Mutating a minibinder against Cmr5

The target is the CRISPR type III-B/RAMP module-associated protein Cmr5.

Target sequence: MDDSTKIDMEEALRAIASMIERSEKAQEKFAQGTSQYTLQRNRIKALYVASSLIINELAENDVTDKFTKEDLEKALAPIASLISKSEKAQKKLDQGTWQHTMLRDNLKALYIASPLLTKASSEINARKEQTE

Starting binder, 67 residues: MSFRELFERFARESGLDRRFALQFDDDSFDALERSLRSRGASPEDQEFYARAYVRLARVAERYFGPQ

In silico complex, binder last:
Amino acid sequence: MDDSTKIDMEEALRAIASMIERSEKAQEKFAQGTSQYTLQRNRIKALYVASSLIINELAENDVTDKFTKEDLEKALAPIASLISKSEKAQKKLDQGTWQHTMLRDNLKALYIASPLLTKASSEINARKEQTE
Amino acid sequence: MSFRELFERFARESGLDRRFALQFDDDSFDALERSLRSRGASPEDQEFYARAYVRLARVAERYFGPQ
């Protein structure tokens, strides 16, 4: 893995950590059992999966059985929702503001994570087909 | 200070259950530790990854049990 890709993935881990912290704080505002609490929980779970996959790439770990196909597929929608909401929010902010920069960094991390989720799900399917 | 020592220190400081921290995701943790050692990661990089892993462990701890 070249140094530029490694730096991008490390920056993605920072951005995802910050998104998890913000989602944890947001979750504290809602009662268990509400849709708002569930939204934050699913988002945090998806970001956890994303960080785990990025760490595996950085560790050059070939395969992990840590996540089921269901775990990976359930992470896709919260990541897509974060991308969509972040893109919309960034368009409303002036360039050069701290909030615009934060959303750009968040989006870069999510763009790294999304294909890793898809790749991991596809590799589970390929393994099953090889054992036939 | 090594990656494993930093992880154990930061996990303790964050209030993460020590038994859970020692058992959390051993294969991925070991792979990261070996990778950092083999490439001679700087103390700053080792601290960065140790903190990142503590955050993952905290999130896993919350999901493993009821709130």

Every structure and binding change here is a computer prediction, not a measurement.

The binder's R62 forms a salt bridge with target E24 and a hydrogen bond with target Q27. Does R62Y help or hurt binding?

Result: It hurts, in the prediction. Tyrosine hydrogen-bonds to target Y37 instead, apparently a poor trade. The starting binder remains the working design, which changes only when a mutant beats it.

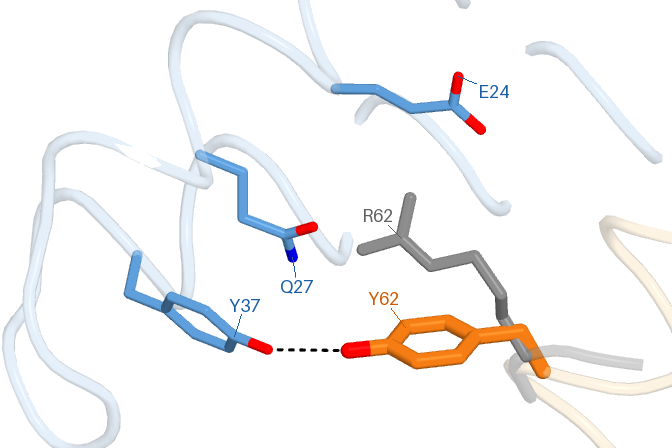
R62Y near target E24, Q27 and Y37, with the old side chain gray, the new one orange and target residues blue. Each close-up shows one of several predicted models, with close polar atoms joined by dashes; some don't hold up in repeat predictions, and the text doesn't count them.

Binder Y63 lies against target R41 and K45. What is the verdict on Y63R: tighter, looser or the same?

Result: Looser, as modelled. Arginine keeps only K45, and probably suffers from placing positive charge beside it.

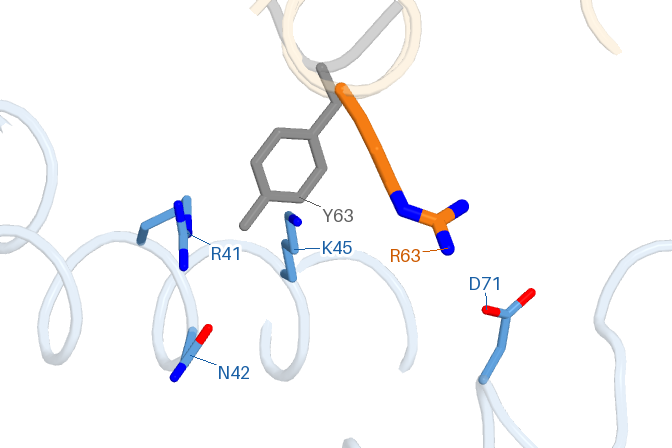
Y63R with target R41, N42 and K45.

Binder A31 touches target N61. Is A31V a good idea or a bad one?

Result: A bad idea; predicted binding drops. The mutant cannot be placed reliably, so crowding by the branched valine is only a guess.

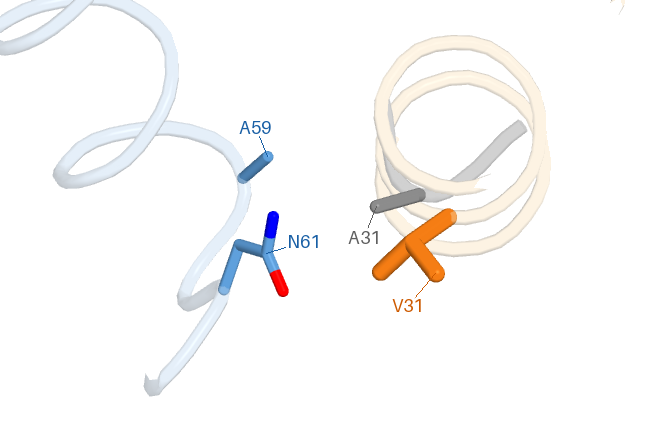
A31V, overlaid on the earlier pose, with target A59 and N61.

Binder D27 has no consistent partner on the target. Does D27N strengthen the hold?

Result: Yes, predicted binding strengthens. The binder shifts, and N27 hydrogen-bonds to target N61, perhaps because an amide can donate a hydrogen bond where aspartate cannot. Binder D25 also bonds to N61, and binder Q23 to target Y48 and K66. D27N enters the working design.

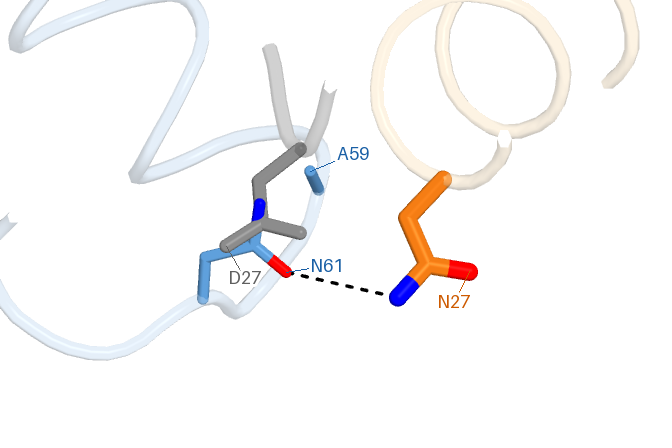
D27N with target A59 and N61, the old binder overlaid on the new pose.

Binder L56 nestles against target Y48 and S51. True or false: L56R makes a weaker binder?

Result: True, it is predicted to be weaker. Arginine hydrogen-bonds to target S51 and S52, but binder Q23 and D25 lose their hydrogen bonds. A long, charged side chain probably suits this uncharged patch poorly.

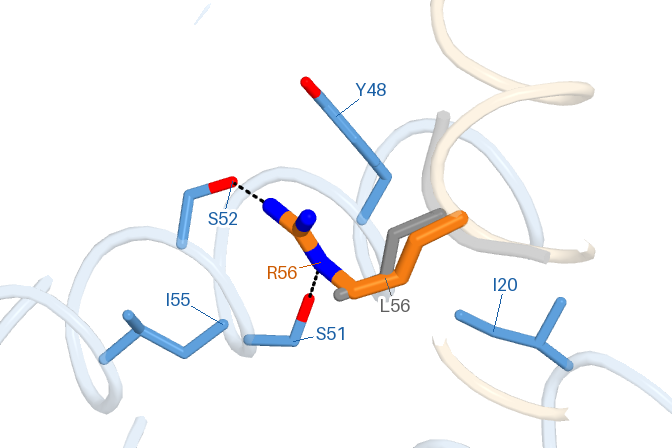
L56R with target Y48, S51, S52 and I55.

Binder L32 now rests against target E10. Does L32I reduce binding?

Result: Yes, the predicted reduction is large. Isoleucine leaves E10 and only grazes target L58. Branching nearer the backbone may spoil the fit.

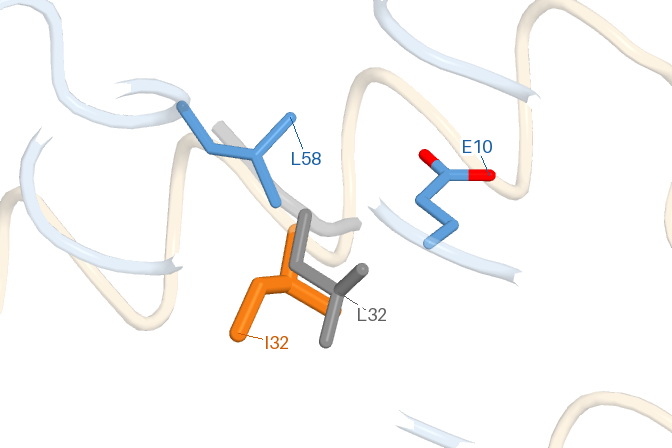
L32I with target E10 and L58.

Binder N27 bonds to target N61, while binder Y49 contacts target E10, L13 and R14 and hydrogen-bonds to the E10 backbone. Do N27D and Y49F together help or hurt?

Result: They hurt predicted binding badly. Both hydrogen bonds disappear, along with those of binder Q23 and D25. Undoing D27N presumably costs something, but the share due to Y49F is not isolated.

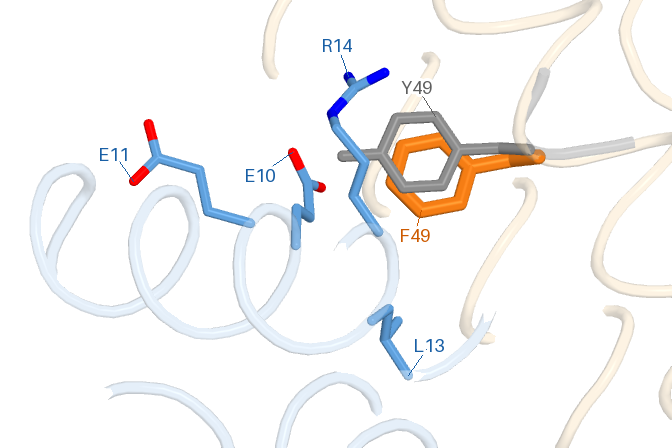
Y49F with target E10, L13 and R14.

Binder F48 lies against target R14 and A17, and binder L56 against target Y48 and S51. With both F48L and L56V, is binding tighter, looser or the same?

Result: Far looser, by prediction. Valine keeps its neighbours, but L48 finds no lasting contact, and binder D45 loses its salt bridge to target R14. Either mutation could be responsible.

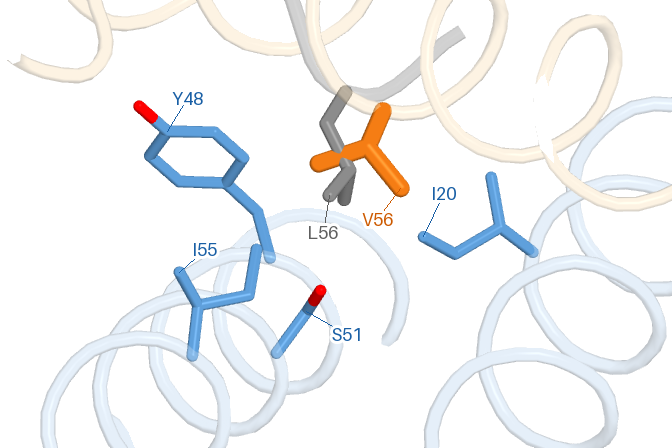
L56V with target I20, Y48, S51 and I55.

Binder F64 leans on target K45 and Y48. Good idea or bad: F64L?

Result: Neither, really; predicted binding holds about steady. Leucine reaches the same residues, suggesting that a ring is optional here, though the binder shifts and trades contacts elsewhere. The working design keeps F64.

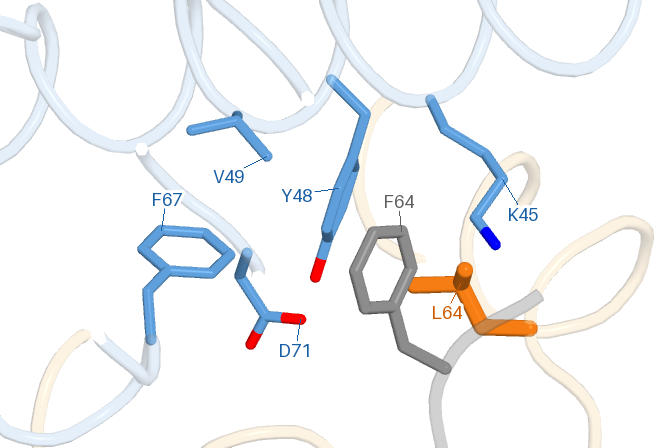
F64L with target K45, Y48, V49 and F67.

Binder A60 sits against target Y48. Does A60I strengthen binding?

Result: No, predicted binding gets much weaker. No trustworthy arrangement of the complex emerges, but there may simply be too little room beside the tyrosine ring.

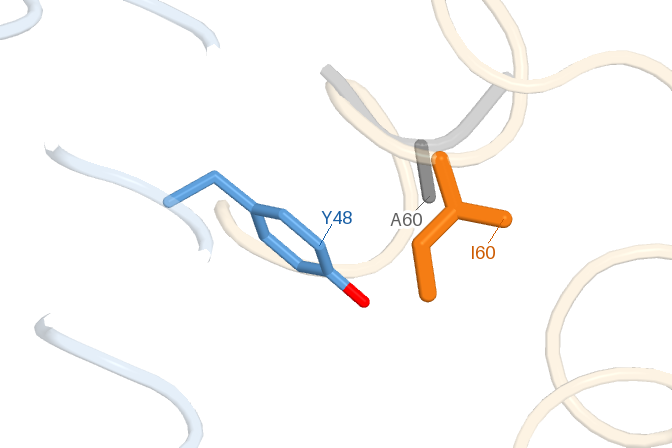
A60I with target Y48.

Binder R39 touches target I7 and forms a salt bridge with target E10. True or false: R39E weakens binding?

Result: True, and the predicted loss is large. The mutant's placement is uncertain, but glutamate would likely turn attraction to E10 into repulsion.

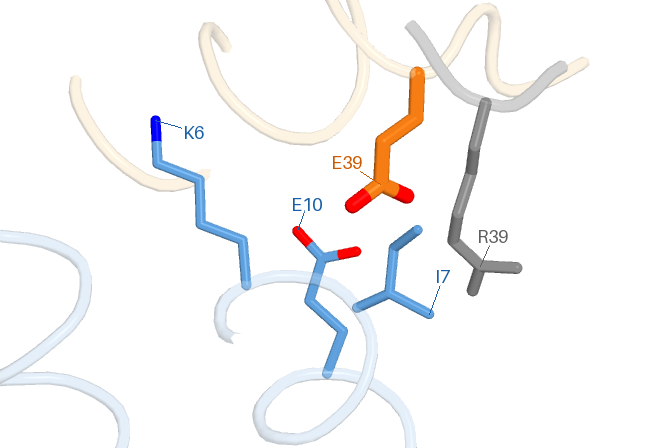
R39E with target K6, I7 and E10.

Binder V59 fits against target I44 and Y48. Does V59H reduce binding?

Result: Yes, sharply, in the model. The binder shifts, and histidine leaves both residues to touch target I20 and hydrogen-bond to target E24. That polar contact apparently cannot replace valine's hydrophobic fit.

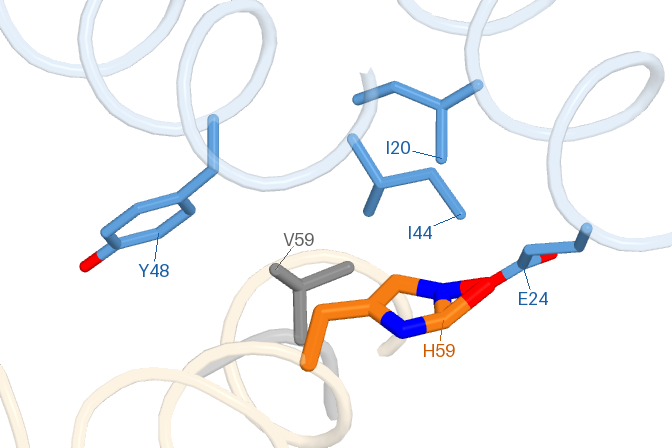
V59H with target I20, E24, I44 and Y48.

In the working design, binder Y63 contacts target R41, I44 and K45 and hydrogen-bonds to target Q27. Does Y63F help or hurt?

Result: It hurts predicted binding greatly. The ring keeps its neighbours but loses the bond to Q27, and binder Q23 and D25 lose their hydrogen bonds too. The hydroxyl may help hold the whole binder in position.

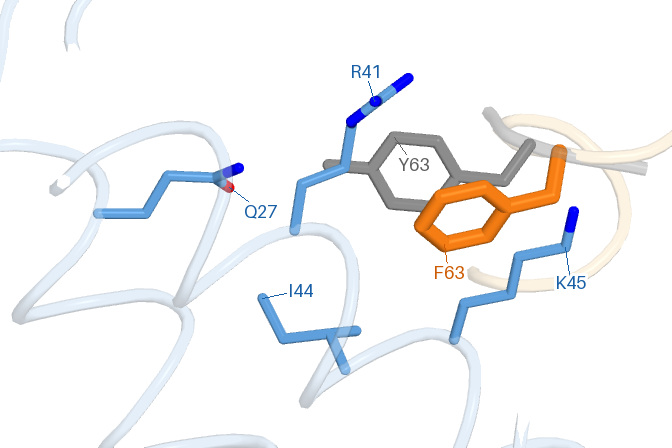
Y63F with target Q27, R41, I44 and K45.

Binder Q46 makes no lasting contact with the target. What is the verdict on Q46E: tighter, looser or the same?

Result: Tighter, as computed. Glutamate makes no lasting contact either, though binder L36 gains a backbone hydrogen bond with target E10. The effect seems indirect, and the contacts leave it largely unexplained. Q46E joins D27N in the working design.

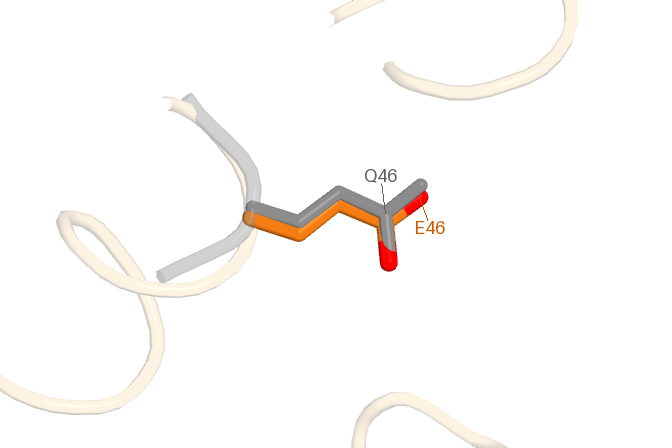
Q46E, with no target residue near enough to draw.

Binder L56 still meets target Y48 and S51. With E46 in place, is L56R a good idea or a bad one?

Result: A bad idea; predicted binding drops steeply. Arginine again bonds to target S51 and S52, while binder Q23, N27 and L36 lose hydrogen bonds. Accommodating it seems to disturb the interface elsewhere.

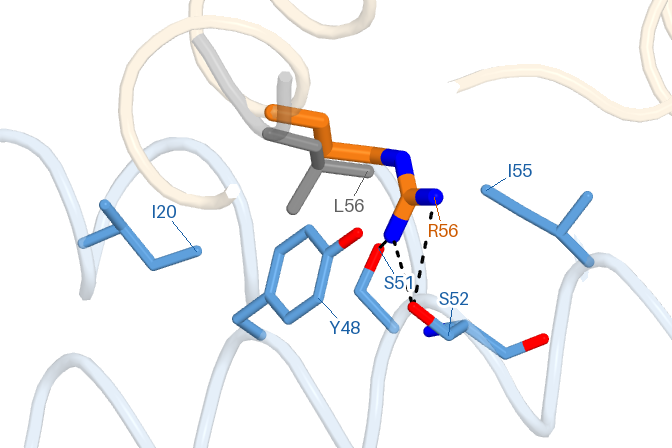
L56R in the E46 design, with target Y48, S51, S52 and I55.

Binder Y49 still spans target E10, L13 and R14, bonding to the E10 backbone. Does Y49P strengthen binding?

Result: No, it is predicted to be far weaker. Proline merely brushes R14. It lacks tyrosine's reach and may also distort the helix.

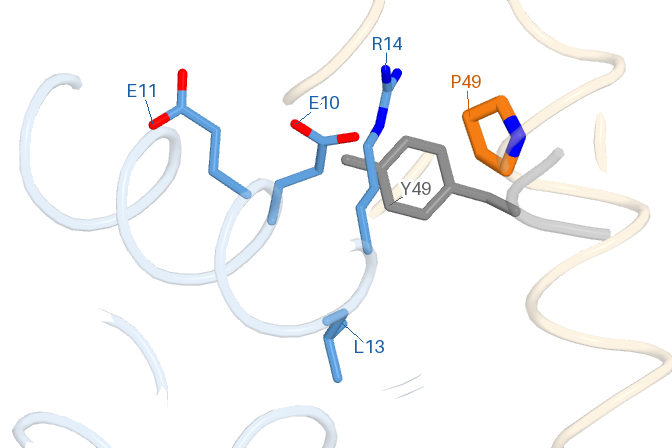
Y49P with target E10, L13 and R14.

Take the same binder tyrosine, lying across target E10, L13 and R14. True or false: Y49D makes a weaker binder?

Result: True, much weaker in the prediction. Aspartate forms a salt bridge with R14, but sits near the negative E10 and gives up the ring's broad contact, which probably outweighs the gain.

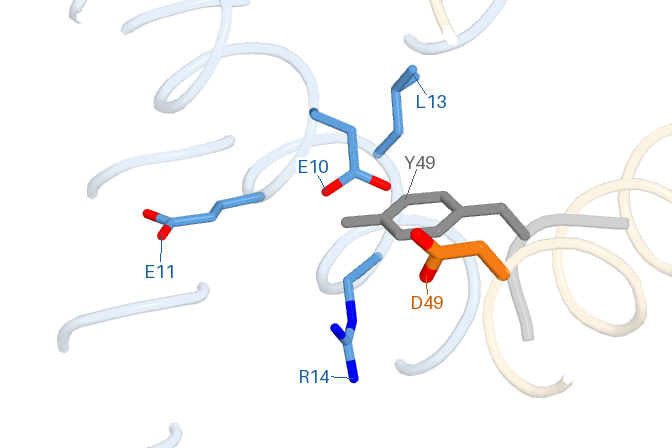
Y49D with target E10, L13 and R14.

Binder F48 contacts target R14 and A17, while binder E61 has no regular target partner. Do F48P and E61F together reduce binding?

Result: No, they increase predicted binding. Proline keeps R14, F61 stays clear of the target, and binder R55 now touches target A17, while binder L36 and D45 lose contacts. These changes do not explain the gain, and neither mutation can be credited alone. Both are kept.

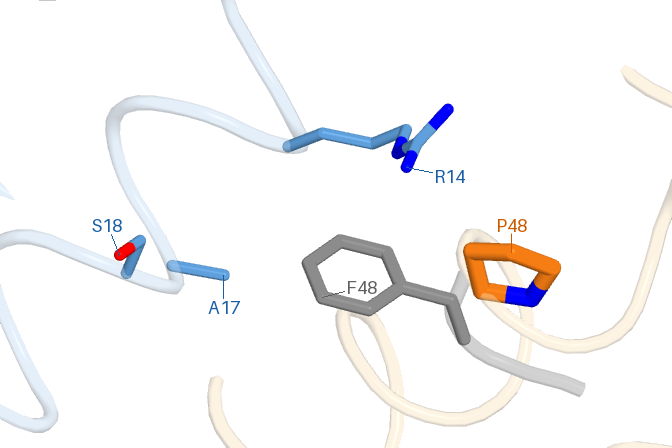
F48P with target R14, A17 and S18.

The best design overall carries D27N, Q46E, F48P and E61F. It is predicted to bind far better than the starting binder, with a confidently modelled interface.

Final sequence: MSFRELFERFARESGLDRRFALQFDDNSFDALERSLRSRGASPEDEEPYARAYVRLARVAFRYFGPQ

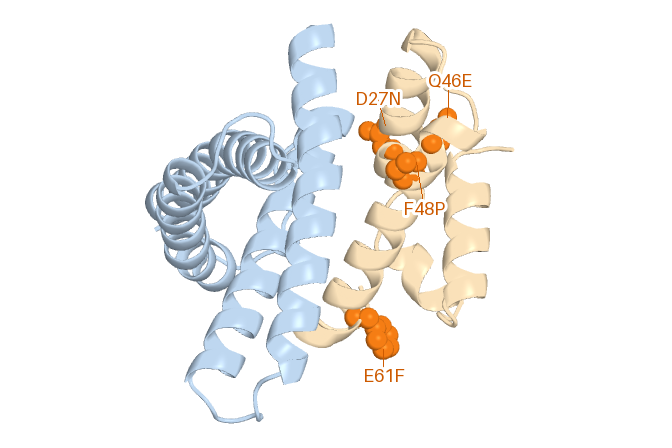
The final complex, with the target pale blue, the binder pale orange and side chains that differ from the start as orange spheres.

So what does Cmr5 want from a binder? Around target I44, Y48 and S51, the predictions favor hydrophobic side chains of the right size: binder L56, V59 and a small A60, with phenylalanine or leucine at 64. Around target E10, they favor binder L32, a positive R39 and a tyrosine at 49 that also reaches target R14. For polar contacts, they favor binder N27 facing target N61, and R62 and Y63 facing target Q27, with the tyrosine's hydroxyl intact. Binder E46 and the pairing of P48 with F61 are favored for less clear reasons.

The predictions argue against acidic binder residues near target E10, added positive charge beside target K45, larger side chains at binder positions 31 and 60, and giving up a hydrophobic fit at 56 or 59 for new hydrogen bonds.